User: The target is a YokE-like PH domain-containing protein from Candidatus Saccharibacteria, possibly just one domain of it. The site is mostly helical, with some loops, and the binder is a nanobody.

Target: MEFRIEDLTGIGEYSEKEFLSKKGEHEGELFLAPNGKVFLVQRKNTIEVRTDKNLSRLLREQYESVMISRYFGNGGIEVVMSGQMSLDEIYDMARLSYNLSKELE

Starting nanobody: EVQLVESGGGLVQPGGSLTLSCAASGFSSGKTIAAWYRQAPGKKRELVAFIMHGDIIFYMDSVKGRFTISRDNAKNSVYLQMNSLRAEDTAVYYCAADFRYLAEISWGQGTLVTVSS

How do they meet?

Model: All structures and binding effects here are computed, not measured, and may be mistaken. Numbering runs sequentially along each chain, without an antibody scheme.

The nanobody's CDR2 lays F50, M52 and F58 across target L58, L59, Q62, E89, M93 and L96. I33 in CDR1 meets target D92 and L96, while CDR3 reaches target T9, R95, N99 and K102. The framework contributes too, including a salt bridge from D61 to target R57.

User: How should the nanobody variant F58S rank against this parent sequence?

Model: Below it, by prediction. The CDR2 phenylalanine rests against target L58, L59 and Q62, and serine is probably too small and polar to cover that patch. The variant cannot be placed reliably, so its contacts are unknown.

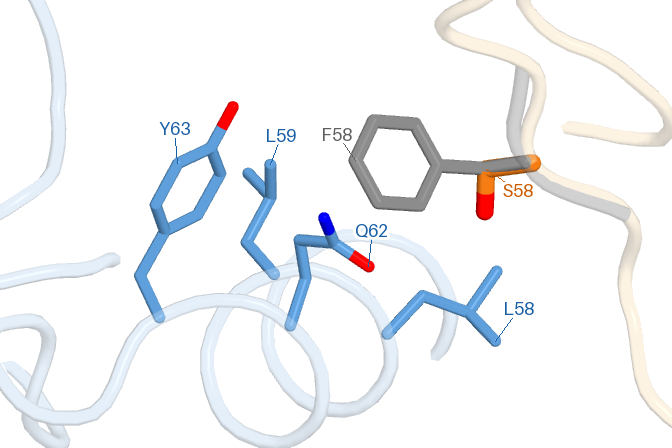
F58S overlaid on the parent's pose, with the old side chain gray, the new one orange, and target L58, L59, Q62 and Y63 blue. Throughout, dashed lines are the polar contacts of just the one model drawn; the text counts only contacts that most of the models share.

User: How would F58H change engagement with the target?

Model: It is predicted to weaken engagement. Again no dependable pose emerges. Histidine keeps a ring but is more polar, which suggests that the target's leucines need a hydrophobic partner. F58 stays.

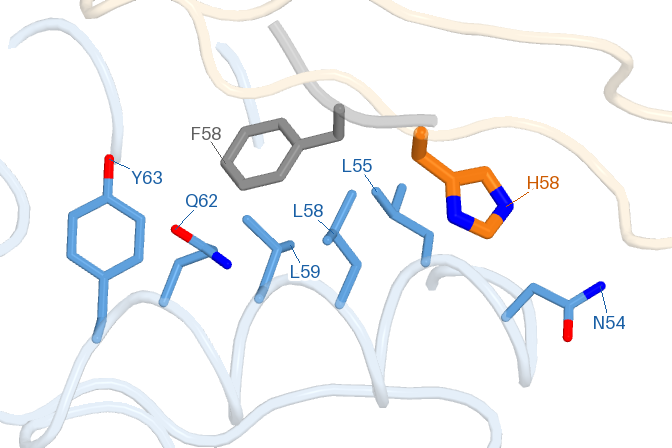
F58H beside target L55, L58, L59, Q62 and Y63.

User: True or false: I33A would outperform the parent sequence.

Model: True, it is expected to bind better. Alanine keeps this CDR1 position against target D92 but gives up L96. Meanwhile, binder F58 gains target L55, and binder F99 and R100 reach target R95. A smaller residue may let the neighboring loops settle closer. I33A is carried forward.

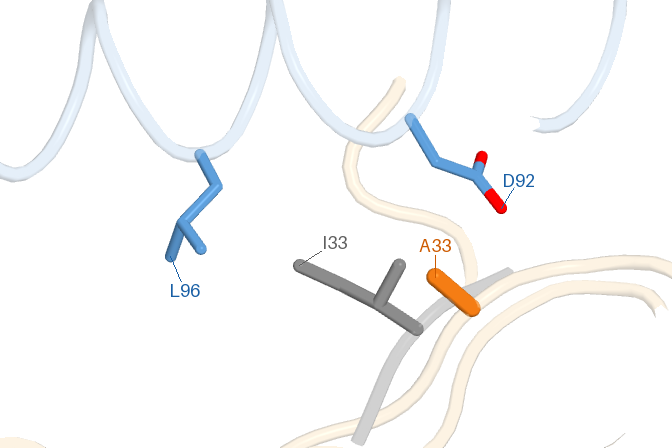
I33A with target D92 and L96.

User: Assess whether H53S damages binding.

Model: It doesn't; predicted binding improves. The CDR2 histidine lies against target D88 and hydrogen-bonds to D92, whereas serine only brushes E89 and D92. Binder I56 also picks up target Y63. Shedding bulk may help CDR2 fit, though the thinner local contacts don't explain the gain. H53S joins the parent sequence.

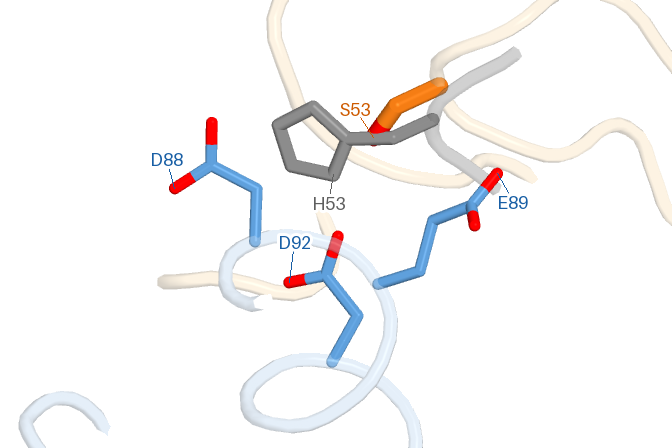
H53S with target D88, E89 and D92.

User: How's binding affected by F58L?

Model: Hardly at all, in the prediction. Leucine covers the same target L58, L59 and Q62, and binder I105 gains contact with target N99. A nonpolar side chain apparently suffices without being aromatic. The parent sequence keeps F58.

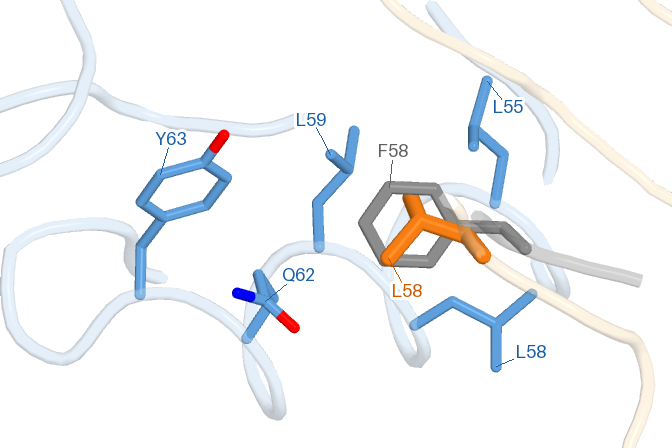
F58L beside target L55, L58, L59, Q62 and Y63.

User: Where should M52F rank against the parent sequence?

Model: Above it in predicted binding. In the parent, this CDR2 methionine contacts only target E89, while phenylalanine spans L59, E89, D92 and M93. The broad, rigid ring probably fills the space between them better. Elsewhere, binder Y37 gains a hydrogen bond to target D52, and binder I56 leaves target Q62 and Y63. M52F is kept.

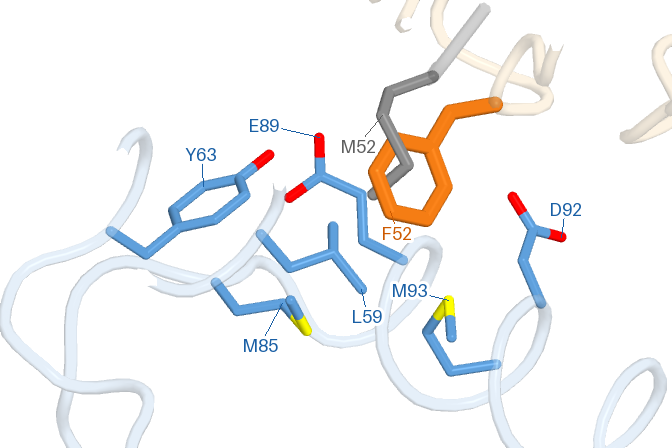
M52F among target L59, M85, E89, D92 and M93.

User: What would L102Y do to engagement?

Model: It leaves modelled engagement about the same. The CDR3 leucine has no lasting target contact in the parent, and tyrosine merely grazes the target's loop at G10 and I11, apparently too lightly to matter. L102 stays.

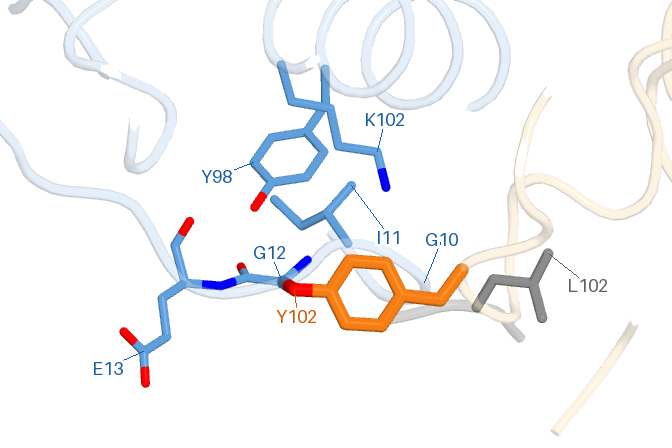
L102Y near target G10, I11, Y98 and K102.

User: True or false: F58H/E104D/I105L would beat the parent sequence.

Model: False, it is predicted to underperform. Histidine keeps target L58 and Q62 and hydrogen-bonds to Y63, but loses L59. In CDR3, neither acid at 104 holds the target, and I105L removes light contact with target N99 and K102. Binder D61 loses its salt bridge to target R57, and binder W107 leaves target E103. F58H is a plausible cause, given its result alone, but the others may contribute. None is kept.

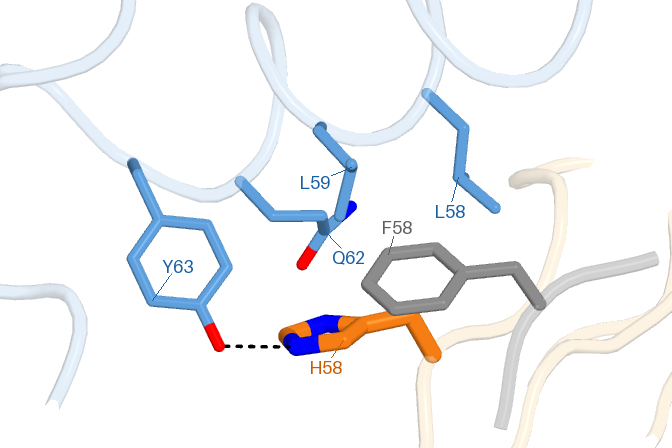
F58H from the combined variant, with target L58, L59, Q62 and Y63.

User: Assess whether F99E harms binding.

Model: It does; predicted binding suffers. The CDR3 phenylalanine leans on target R95 and L96, whereas glutamate only skims T9, G10 and I11. No salt bridge with target R95 appears, so the mutation seems to give up nonpolar packing for little return. It is dropped.

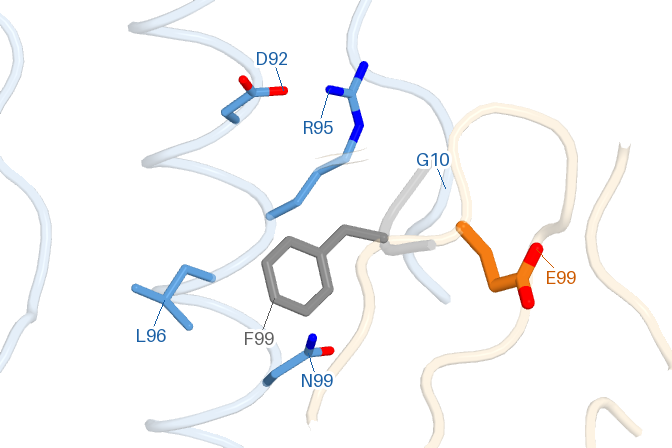
F99E with target G10, D92, R95, L96 and N99.

User: How's binding affected by S53T?

Model: Negatively, the prediction says. In the current parent, binder S53 hydrogen-bonds to target D92 through backbone and side chain, and threonine does the same. The contacts don't explain the decline, though the extra methyl may crowd this spot. Serine stays.

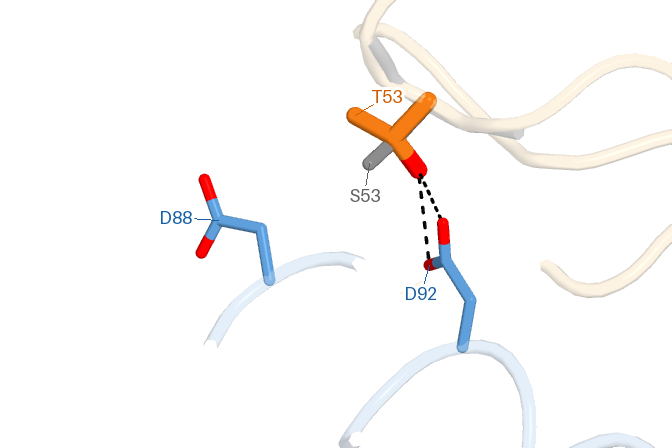
S53T with target D88 and D92.

User: How should S106K rank against the parent sequence?

Model: Level with it, as computed. Both side chains at this CDR3 position make only glancing contact with target E103. Lysine forms no salt bridge despite the nearby opposite charge, and it is not adopted.

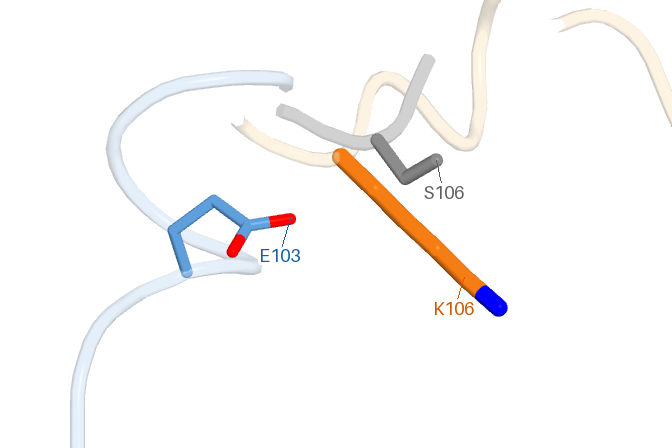
S106K beside target E103.

User: How would I105Q change engagement?

Model: Engagement is expected to stay about the same. The CDR3 isoleucine brushes target N99 and K102, and glutamine brushes only K102, so there seems to be little packing to lose. The parent sequence is unchanged.

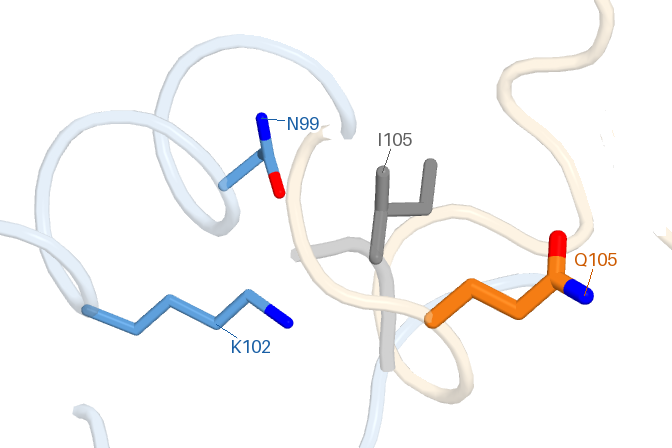
I105Q with target N99 and K102.

User: True or false: F58L/A103N/I105R would outperform the parent sequence.

Model: True, according to the prediction. The new leucine still covers target L58, L59 and Q62. In CDR3, A103 only grazes target G12 and Y98, whereas asparagine settles against I11 and G12 and makes a backbone hydrogen bond with target K102. Arginine at 105 trades light contact with target N99 and K102 for packing against L96, perhaps through its long aliphatic stem.

Other contacts shift as well. Binder L47 gains target N54 and binder M60 gains target L58, while binder Y37 and F50 lose target D52 and M93, respectively. Binder D61 gives up its salt bridge and sits near the like-charged target E61. F58L alone is neutral in an earlier parent, which hints at the CDR3 changes, but no single mutation can be credited. All three are carried forward.

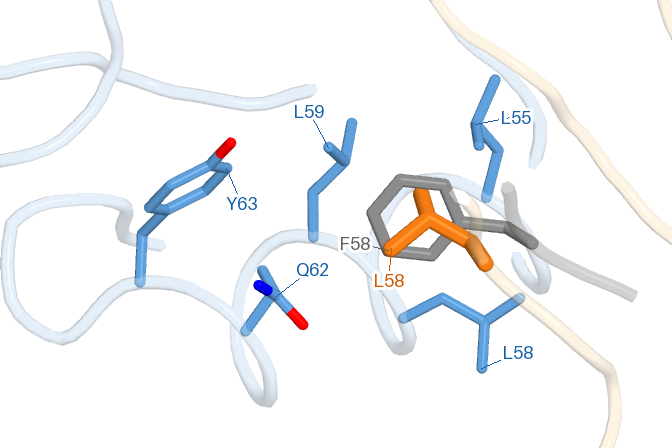
F58L from the combined variant, with target L55, L58, L59, Q62 and Y63.

User: Assess whether K31I damages binding.

Model: It does; predicted binding suffers badly. Neither residue at this CDR1 position keeps contact with the target, so the effect looks indirect, possibly through loop shape. Binder A33, L47 and F52 lose target D92, L55 and L59, respectively, while new contacts form with target L96 and Y63. K31 stays.

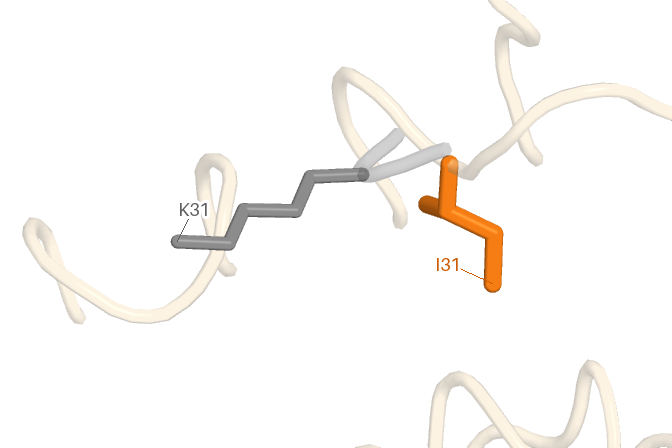
K31I with the old binder overlaid on the new pose and no target residue near enough to draw.

User: How's binding affected by E104I?

Model: Negatively, as modelled. E104 in CDR3 now makes a backbone hydrogen bond with target N99, whereas isoleucine only skims N99 and K102. Binder D61 regains its salt bridge, but binder L47, M60 and D98 lose target N54, L58 and L96, respectively. The branched hydrophobe may shift the loop out of bonding position. It is not kept.

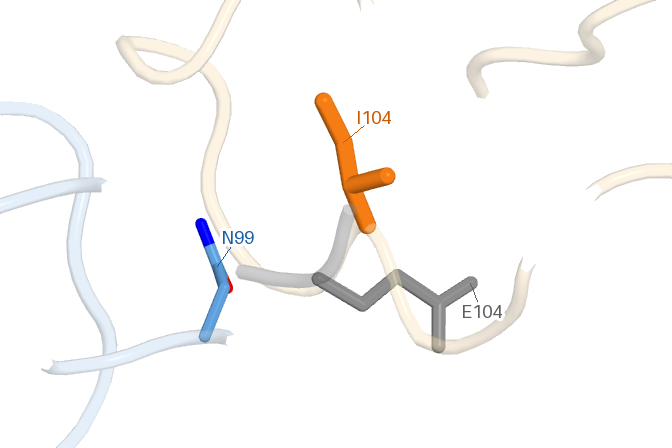
E104I beside target N99.

User: Where should Y59V rank against the parent sequence?

Model: Far below it, by prediction. Either residue at this CDR2 position just grazes target L58. Binder L47 loses target N54, binder F99 replaces D98 against target L96, binder Y37 regains target D52, and the charges of binder R100 and target R95 separate. These shifts don't account for so large a drop; tyrosine may support the nanobody's own structure. Y59 stays.

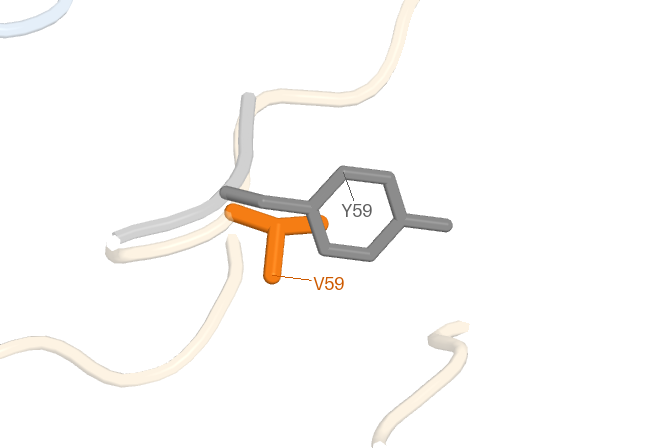
Y59V, with no target residue close enough to draw.

User: How would R100S change engagement?

Model: It is predicted to weaken engagement greatly. R100 in CDR3 lies along target R95 and shares a backbone-to-backbone hydrogen bond with target G10. Serine has only faint contact with target T9, G10 and R95. Binder D98 also loses its hydrogen bond to target N99, and binder L47 and M60 lose target N54 and L58, though the D61 salt bridge returns. Arginine's anchoring seems to outweigh the cost of neighboring positive charges, and R100 stays.

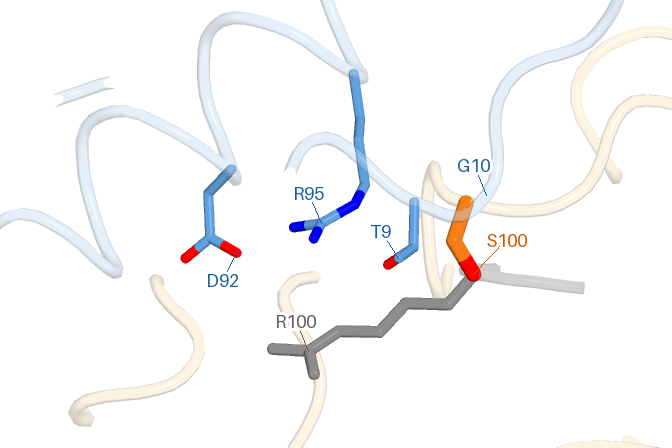
R100S with target T9, G10, D92 and R95.

User: Which design comes out best overall?

Model: The one carrying I33A/M52F/H53S/F58L/A103N/I105R. It is predicted to bind far better than the start, with a confidently modelled interface.

Final nanobody: EVQLVESGGGLVQPGGSLTLSCAASGFSSGKTAAAWYRQAPGKKRELVAFIFSGDIILYMDSVKGRFTISRDNAKNSVYLQMNSLRAEDTAVYYCAADFRYLNERSWGQGTLVTVSS

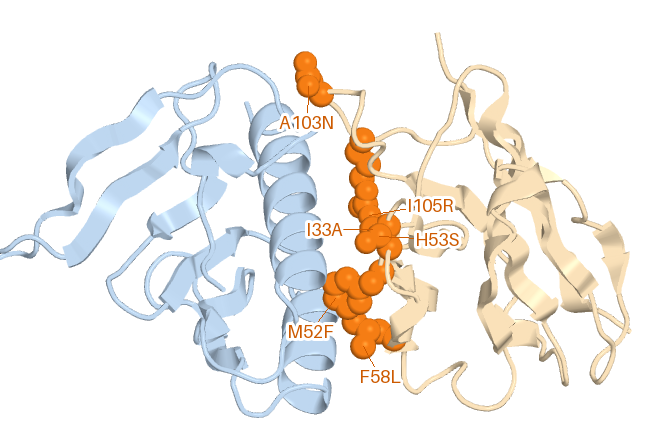
The final complex, with the target pale blue, the binder pale orange and the side chains that differ from the start as orange spheres.

User: What does this target want from a binder?

Model: The predictions favor hydrophobic cover for its helices: phenylalanine at binder 52 against target L59, M85, E89, D92 and M93, and leucine or phenylalanine at binder 58 against target L58, L59 and Q62. Binder L47, F50 and M60 extend that surface. Around target D92 they favor small residues, alanine at binder 33 and a hydrogen-bonding serine at 53.

In CDR3, they favor R100 spanning target G10 and R95, with binder D98 and E104 bonding to target N99. Binder N103 and R105 are supported only as part of a combination, and the swaps tried at the lightly touching positions 102 and 106 add nothing.

On the binder, the predictions argue against polar residues at 58, extra bulk at 33 or 53, glutamate at 99, serine at 100 and isoleucine at 104. They also favor keeping K31 and Y59, however little those residues touch the target.